Target, a TNase-like domain-containing protein from Flavobacteriales: MQYNAKAPYIVEAHWQIEEVLDGDSIIICNRFTGMKKEIRLYGLDAPEVKLNRKMKEDEEKSSLPAQLLLQFGLQSLHFVLSVAPPKTVVTIVTEQENYYDYWNRQLGYVILPGGECLNDLLLINGYAKATQNYYCGRLAEYQAMNRQAQLNSTGIYSFVKSF

Starting binder, a nanobody (VHH): DVQLVESGGGLVNPGGSLRLSCAASGRTSYSNYMGWFRQAPGKEREFVVAIGYFGNTKDAVSLEGRFTISRDNAKNTVYLQINSLRPEDTAVYYCASVDRSPKGGGPDEDDFDYWGQGTLVTVSS

Predicted complex (target, then binder):
């Protein structure tokens, strides 16, 4: 991952994946203290994994049936589990001036042991869409990754043009 | 399913304090959010405050910090401390719960799946 030195970042090493909630949210555990917290991934939105209010909104926006969107959400969840299963050691990078989402969850870029960013992997592989609703300094890059995944019919985009 | 039972409502004088409790039964996950809404007579139900499993909170801006939420995960219970009570705080207070991280731009009763029966708080005028 490459991030811009223009924005102050908070870098937290020594965390590990405790639980993957869906394609855009994880629970992490500090390897030394046992402290746990939720991380919401910057700049992206994955399909829901439950039939909830957000799913109904997504159904209307996409014109796709809720059951299909649910299957896509499960694909995004499975993708995260395949690259960042529980016990994977991660580094969290958070923009200091954009630390919390609306619900005061910590936002983050999730750096995997090989140096790749989970956020990037989700977007370029077509398992999430870029969104300004979880704004980040890399949003423009993420929008380009999203467009590239669409053009290449990658991941979820192998089934539908948009979601 | 989650069942929610509120308690602690009652009649209080202006300027007083009250502590409401909401005991949840059933399964709770790390993605659980619990919160409080209230409905004054003749008004629509409005968001008060919510708390995530690990203690992150979201308050309604208009309440000026007089409402404090906390949770005890071992007891599966959330608490609402209401300070400096005013007559306009008179309402039925509802506990609500959802087993996933909320999405979107604001607290909305449609974000919550489970609801308690409510407890009445009356502030004498």

The site on the target spanned strand residues (Glu19, Leu21, Asp22, Ser25, Ile27 and Lys36 to Glu38), loop residues (including Glu48, Lys50, Asn52 and Tyr102 to Arg105) and the helical Arg53 and Lys54. Numbering is sequential along each chain and follows no antibody scheme.

All structures and binding changes were computed from predicted interfaces, and none was measured. Each design was made from and compared with the template, the best binder up to that point, which was initially the starting nanobody. Edits were carried forward only where stated.

## Design 1

The edits were Ser31→Tyr + Phe54→Asp + Ser101→Glu. Ser31 (CDR1) had grazed target Leu21, Phe54 (CDR2) had rested on target Ile27, Lys36 and Lys37, and Ser101 (CDR3) had hydrogen-bonded to target Glu38 and Arg105. According to the structural model, the combination greatly decreased binding. No reliable complex emerged. Losing an aromatic contact or placing an acid near target Glu38 could each have contributed.

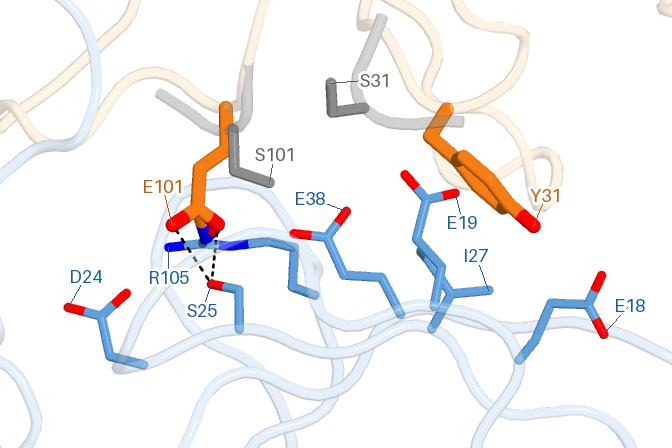
Ser31→Tyr and Ser101→Glu near target Glu19, Ile27, Glu38 and Arg105, with old side chains gray, new ones orange and target residues blue. In every panel, a dashed line is a polar contact in that particular model; the discussion ignores those that don't recur across predictions.

## Design 2

Asp99→Leu + Ser101→Gly + Phe112→Tyr altered CDR3. The Asp99 backbone had hydrogen-bonded to target Lys50, Ser101 had bridged target Glu38 and Arg105, and Phe112 had lain against target Trp103. For this combination, predicted binding was lower. The binder could not be placed with confidence, and no single edit could be blamed.

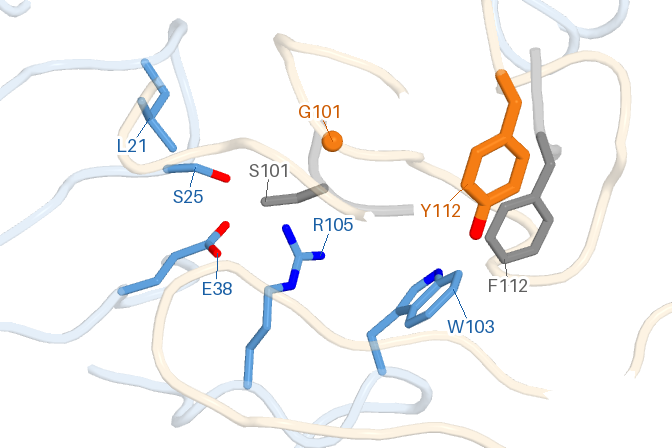
Ser101→Gly and Phe112→Tyr with target Glu38, Trp103 and Arg105.

## Design 3

This design carried Asn56→His + Arg100→His + Ser101→Asp. Asn56 (CDR2) had hydrogen-bonded to the target Trp103 backbone and touched target Asn104. Arg100 had paired with target Glu48 and touched target Asn52, while Ser101 had bonded to target Glu38 and Arg105.

With these edits, the complex was predicted to form less readily. His56 contacted target Tyr100 and Asn104 but lacked the backbone bond, and His100 bonded to target Asp22 and touched target Lys50. Asp101 formed a salt bridge with target Arg105 but lay close to target Asp22 and Glu48. Repulsion from these acids, with the binder's arginine gone, may have outweighed the new pairing.

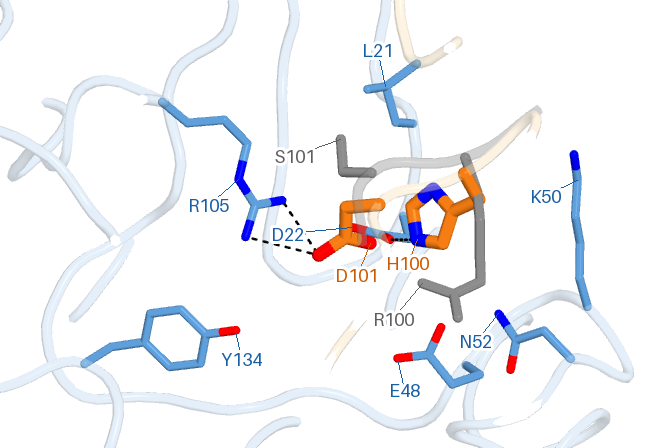
Arg100→His and Ser101→Asp among target Asp22, Glu48, Lys50 and Arg105.

## Design 4

Phe54→Asp was made alone, replacing the ring that covered target Ile27, Lys36 and Lys37. Its modelled effect on binding was strongly detrimental, and no dependable binding geometry was found. Despite the two lysines, this patch probably favored a nonpolar partner for the isoleucine and the lysines' hydrocarbon stems. This edit alone could have accounted for the result of design 1.

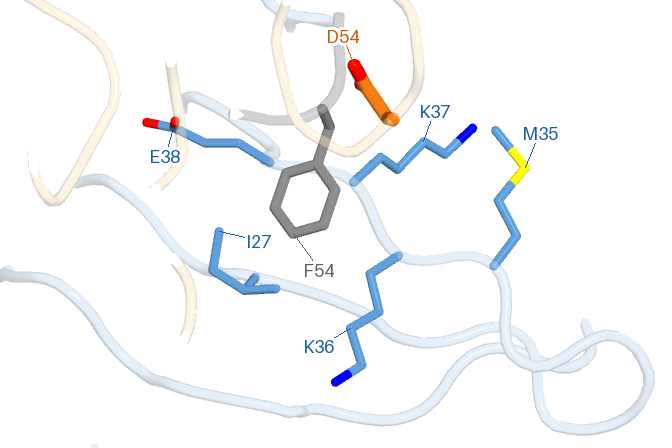
Phe54→Asp beside target Ile27, Lys36 and Lys37.

## Design 5

The edits were Tyr30→Ile + Tyr33→Phe + Asn56→Ser. In CDR1, Tyr30 had contacted target Glu19 and Ile27 and bonded to target Lys36, while Tyr33 had bonded to target Glu38 and leaned on target Trp103 and Arg105. Asn56 had held the target Trp103 backbone. When these edits entered the template, predicted binding declined steeply, leaving no trustworthy complex. Each removed or shortened a hydrogen-bonding group, but their effects could not be separated.

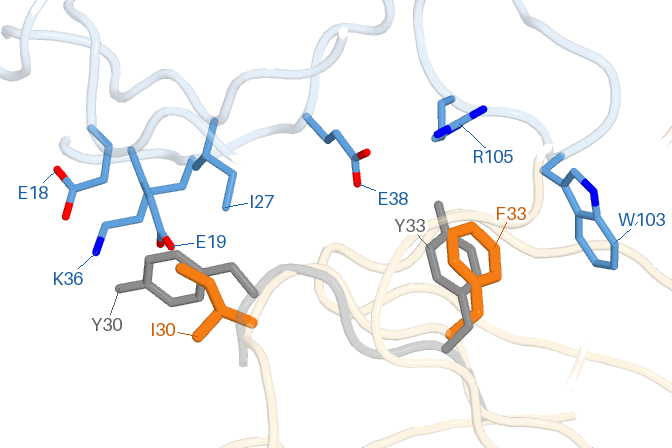
Tyr30→Ile and Tyr33→Phe with target Glu19, Ile27, Lys36, Glu38 and Trp103.

## Design 6

Asn56→Arg replaced the amide that bonded to the target Trp103 backbone and touched target Asn104. Modeling suggested that the binder lost much of its affinity, and its placement became uncertain. A short amide probably suited this close approach to the target's main chain. That would also fit the poorer designs containing histidine or serine here, although both carried other edits.

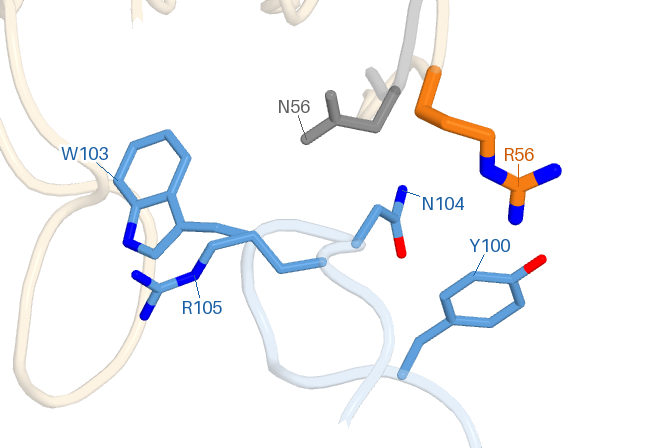
Asn56→Arg near target Tyr100, Trp103, Asn104 and Arg105.

## Design 7

Ser29→Phe + Ser31→Tyr + Tyr33→His altered CDR1. Ser29 had made no lasting target contact, Ser31 had only brushed target Leu21, and Tyr33 had engaged target Glu38, Trp103 and Arg105. According to the structural model, these edits increased binding, and the design became the template.

Tyr31 spread across target Glu19, Leu21 and Ile27, while binder Tyr30 left Ile27. His33 kept only the contact with target Trp103, and Phe29 made no stable contact. In CDR3, Arg100 gained a bond to the target Leu21 backbone and Lys103 a salt bridge with target Asp22. Covering the nonpolar strand patch was a plausible source of the gain, though this design did not isolate it.

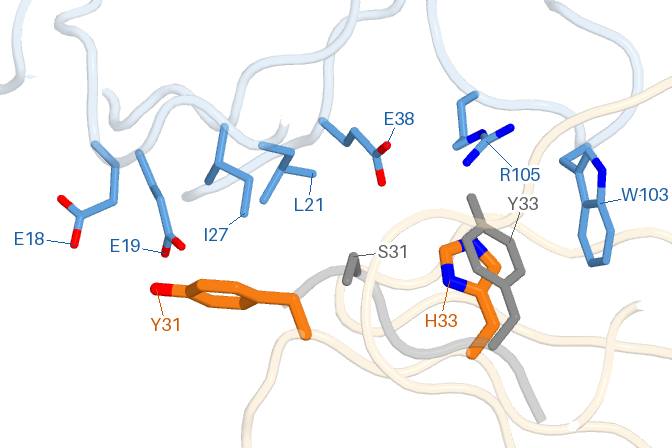
Ser31→Tyr and Tyr33→His with target Glu19, Leu21, Ile27, Glu38 and Trp103.

## Design 8

Tyr31→Gly removed the ring lying across target Glu19, Leu21 and Ile27. For this edit, computed binding was lower. Gly31 merely skimmed target Glu38, and binder Asp99 lost its backbone bond to target Lys50. Binder Tyr30 returned to target Ile27 but apparently could not compensate, which supported a real contribution from the Tyr31 side chain.

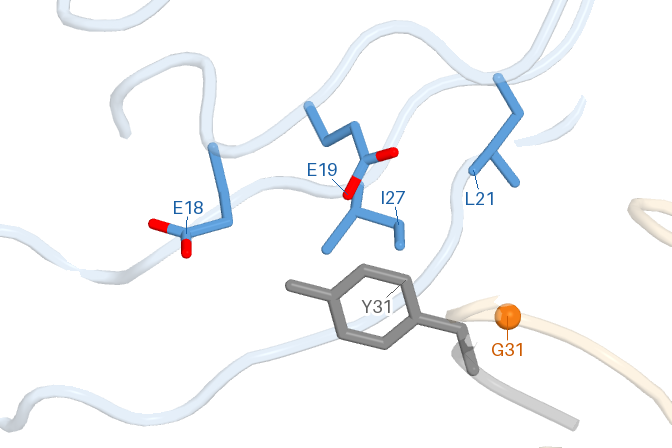
Tyr31→Gly beside target Glu19, Leu21 and Ile27.

## Design 9

The edits were Tyr31→Asn + Asp110→Trp + Asp113→Asn. Tyr31 had covered the target's strand patch, Asp110 had rested against target Arg53, and Asp113 had lightly touched target Lys50. The resulting complex was expected to form less readily. The binder shifted, and Trp110 reached target Trp103, but neither asparagine held a contact. Bonds to target Lys50 and Leu21 also disappeared. Uncovering the strand patch probably contributed, as in design 8.

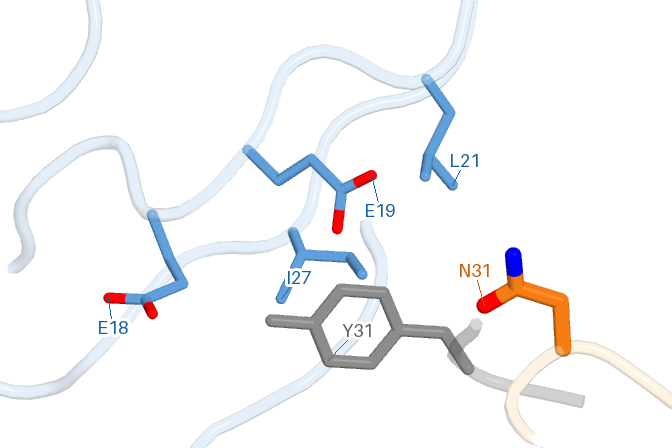
Tyr31→Asn beside target Glu19, Leu21 and Ile27.

## Design 10

This design combined Tyr31→Ser + Gly105→Ile + Asp108→Ser. Tyr31 had lain on target Glu19, Leu21 and Ile27, Gly105 had grazed target Arg53 and Tyr102, and Asp108 had contacted target Arg53. The predicted effect on binding was severely detrimental. Neither serine engaged the target consistently, and Ile105 only brushed target Tyr102. Giving up contacts at both the strand patch and the helix may explain the size of the loss.

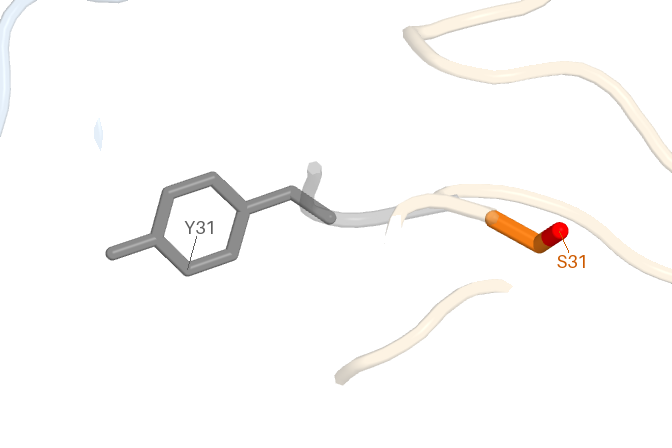
Tyr31→Ser, with the old binder laid onto the new pose and no target residue close enough to be drawn.

## Design 11

Gly106→Trp changed a CDR3 residue whose backbone had hydrogen-bonded to target Arg53. When it was introduced into the template, modelled binding declined sharply, and no credible arrangement of the complex remained. This glycine-rich stretch may have lacked room for an indole, or needed a backbone conformation that glycine adopts more easily.

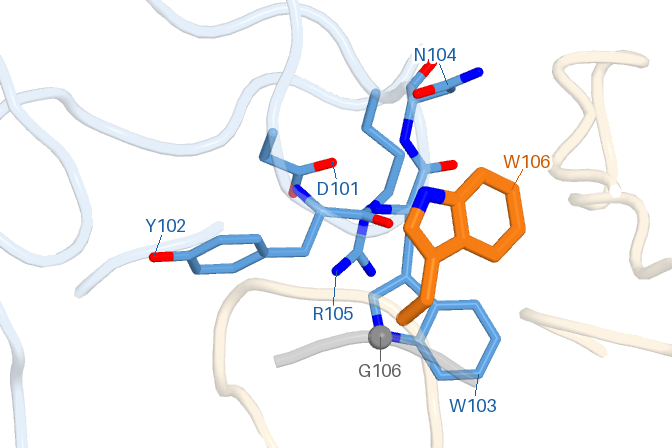
Gly106→Trp laid onto the template's pose, near target Tyr102, Trp103 and Arg105.

## Design 12

Ser101→Gly removed the hydroxyl that had bonded to target Glu38 and Arg105. Modeling suggested that the binder gained affinity, and this design became the template.

Gly101 made only slight contact with target Arg105. Binder Phe47 (framework) and Ala50 (CDR2) now met target Trp103 as His33 and Pro107 drew away from it. Binder Asn56 regained target Asn104, while binder Lys103 lost a salt bridge with target Glu48. The local contacts did not explain the gain, but glycine may have let CDR3 settle differently. The loss in design 2 therefore probably arose from its other edits or its different template.

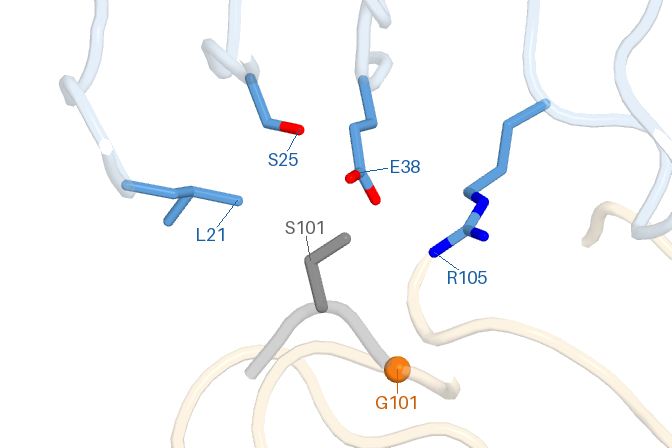
Ser101→Gly with target Leu21, Ser25, Glu38 and Arg105.

## Design 13

The edits were Pro102→Leu + Pro107→His + Asp108→Leu. Pro102 had sat against target Trp103, with its backbone bonded to target Arg105. Pro107 had contacted target Tyr102, and Asp108 had formed a salt bridge with target Arg53. According to the structural model, the combination decreased binding drastically, and the complex could not be reliably modelled. Removing two prolines and a charge pair may have disrupted both the shape and the anchoring of CDR3.

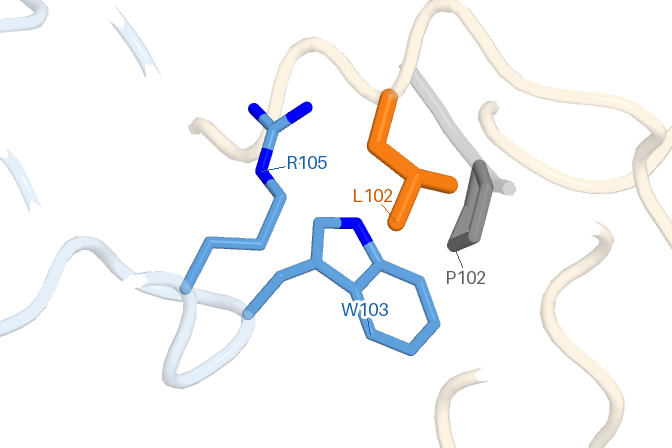
Pro102→Leu beside target Trp103 and Arg105.

## Design 14

This design carried Val98→Ala + Asp110→Gly + Asp111→Tyr. Val98 had grazed target Lys50, Asp110 had touched target Arg53, and Asp111 had formed a salt bridge with that arginine. For these edits, predicted binding was lower. Ala98 made no lasting contact and Gly110 scarcely reached the target, while Tyr111 lay against target Arg53 and bonded to target Glu57. The new contacts apparently did not make up for removing two acids near the arginine.

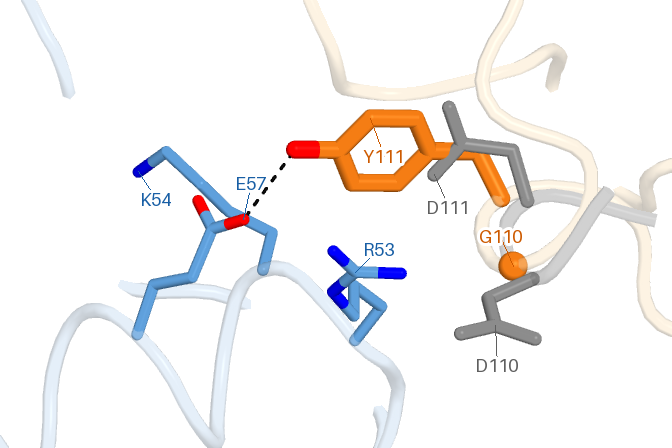
Asp110→Gly and Asp111→Tyr with target Arg53, Lys54 and Glu57.

## Design 15

Pro102→Val replaced the proline that contacted target Trp103 and bonded through its backbone to target Arg105. The complex was predicted to form far less readily. Val102 still touched target Trp103, but the bond to Arg105 was gone. Binder Gly104 also lost its backbone bond to target Trp103, and binder Asp108 its salt bridge with target Arg53. Proline's ring probably shaped the loop for these interactions, consistent with the loss in design 13, which had leucine here.

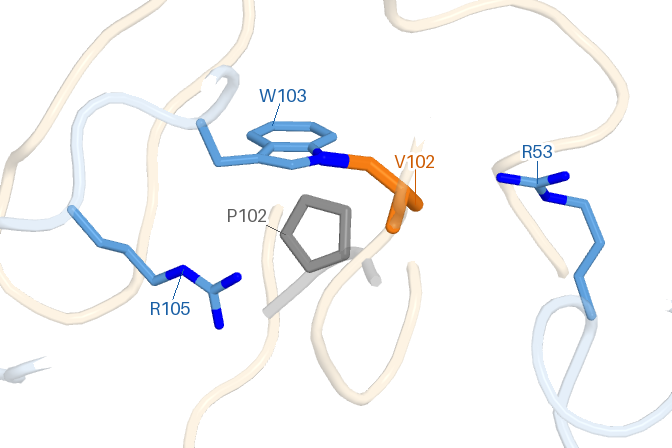
Pro102→Val with target Arg53, Trp103 and Arg105.

## Design 16

The edits were Tyr31→His + Arg100→Lys + Asp110→Glu. Tyr31 had covered the strand patch and bonded to target Glu19, Arg100 had bonded to the target Leu21 backbone, and Asp110 had touched target Arg53. Their computed effect on binding was strongly detrimental.

His31 retained the tyrosine's contacts, but Lys100 lost the backbone bond, and Glu110 approached the like-charged target Glu57. Binder Lys103 traded its salt bridge with target Asp22 for one with Glu57. The CDR3 edits seemed the likelier cause, suggesting that preserving charge did not preserve geometry.

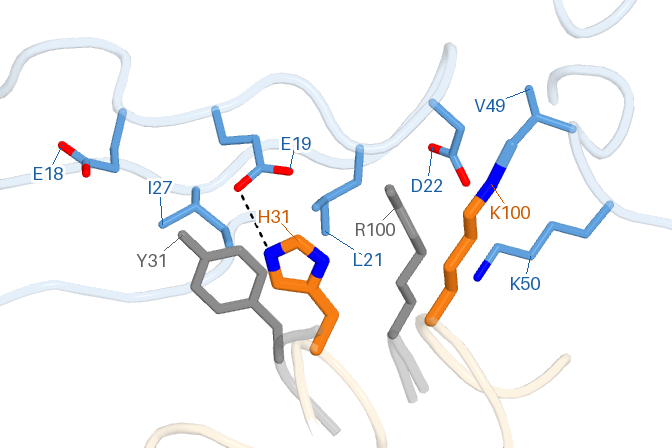
Tyr31→His and Arg100→Lys with target Glu19, Leu21, Asp22, Ile27 and Lys50.

## Design 17

Lys58→Phe changed a CDR2 residue that had lain along target Tyr102 and Trp103. When it entered the template, predicted binding declined heavily, with no well-defined complex. A flexible chain with a terminal positive charge may have fitted against these aromatic rings in a way that a rigid phenyl group could not.

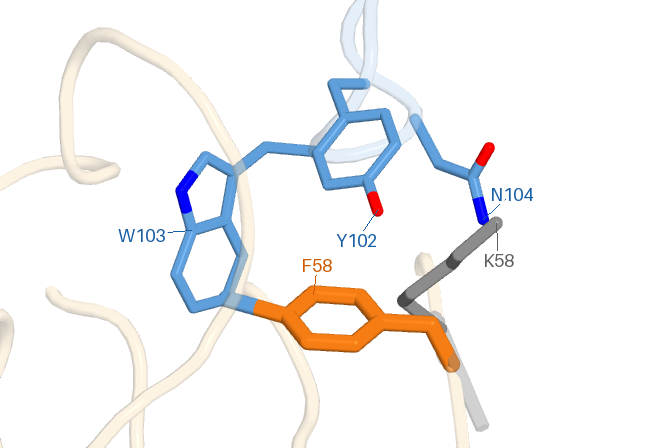
Lys58→Phe beside target Tyr102, Trp103 and Asn104.

## Design 18

This design combined His33→Tyr + Gly105→Pro + Asp108→Thr. His33 had lightly touched target Glu38, Trp103 and Arg105, Gly105 had grazed target Tyr102, and Asp108 had paired with target Arg53. Modeling suggested that the binder lost a great deal of affinity.

Tyr33 restored the bond to target Glu38 and Pro105 met target Tyr102, but Thr108 held no contact. Binder Phe47 and Lys58 left target Trp103, and binder Asp113 lost its salt bridge with target Lys50. Every design that replaced Asp108 fared much worse, although none tested it alone.

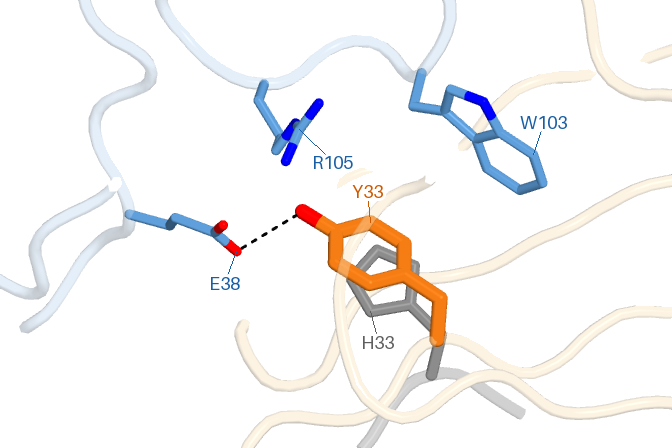
His33→Tyr with target Glu38, Trp103 and Arg105.

## The best design and the target's preferences

Design 12 was the best overall, with a confidently modelled interface and much stronger predicted binding than the starting nanobody. It carried Ser29→Phe + Ser31→Tyr + Tyr33→His + Ser101→Gly.

Final sequence: DVQLVESGGGLVNPGGSLRLSCAASGRTFYYNHMGWFRQAPGKEREFVVAIGYFGNTKDAVSLEGRFTISRDNAKNTVYLQINSLRPEDTAVYYCASVDRGPKGGGPDEDDFDYWGQGTLVTVSS

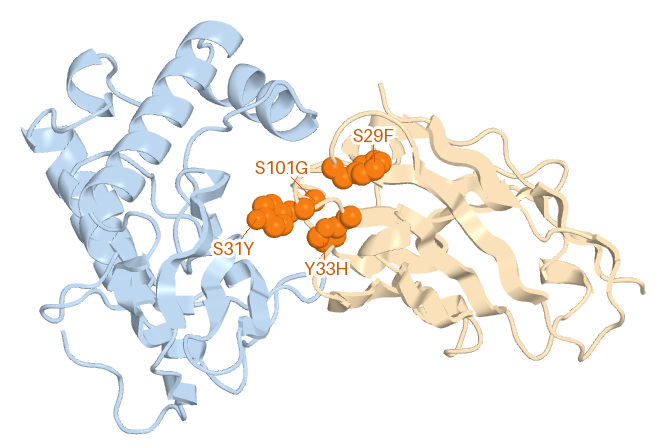
The whole final complex, with the target pale blue, the binder pale orange and side chains differing from the start as orange spheres.

The predictions favored aromatic cover for the target's strands, with binder Tyr31 over Glu19, Leu21 and Ile27, and binder Phe54 over Ile27, Lys36 and Lys37. Target Trp103 was the hub, surrounded by binder Phe47, Ala50, Lys58, Pro102 and Phe112, with a short amide at binder position 56 bonding to its backbone. In CDR3, the predictions favored proline at 102 and glycine at 101 and 106, probably for loop shape.

With less certainty, because these edits came in groups, they favored binder aspartates at 108, 110 and 111 facing target Arg53, and binder Arg100 reaching the target Leu21 backbone. Binder Lys103 and Asp113 supplied further salt bridges, to target Asp22 and Lys50.

The changes to avoid, on these predictions, were small side chains at binder position 31, aspartate at 54, arginine at 56, phenylalanine at 58, tryptophan at 106, loss of the proline at 102, and probably new acids near target Asp22, Glu48 or Glu57.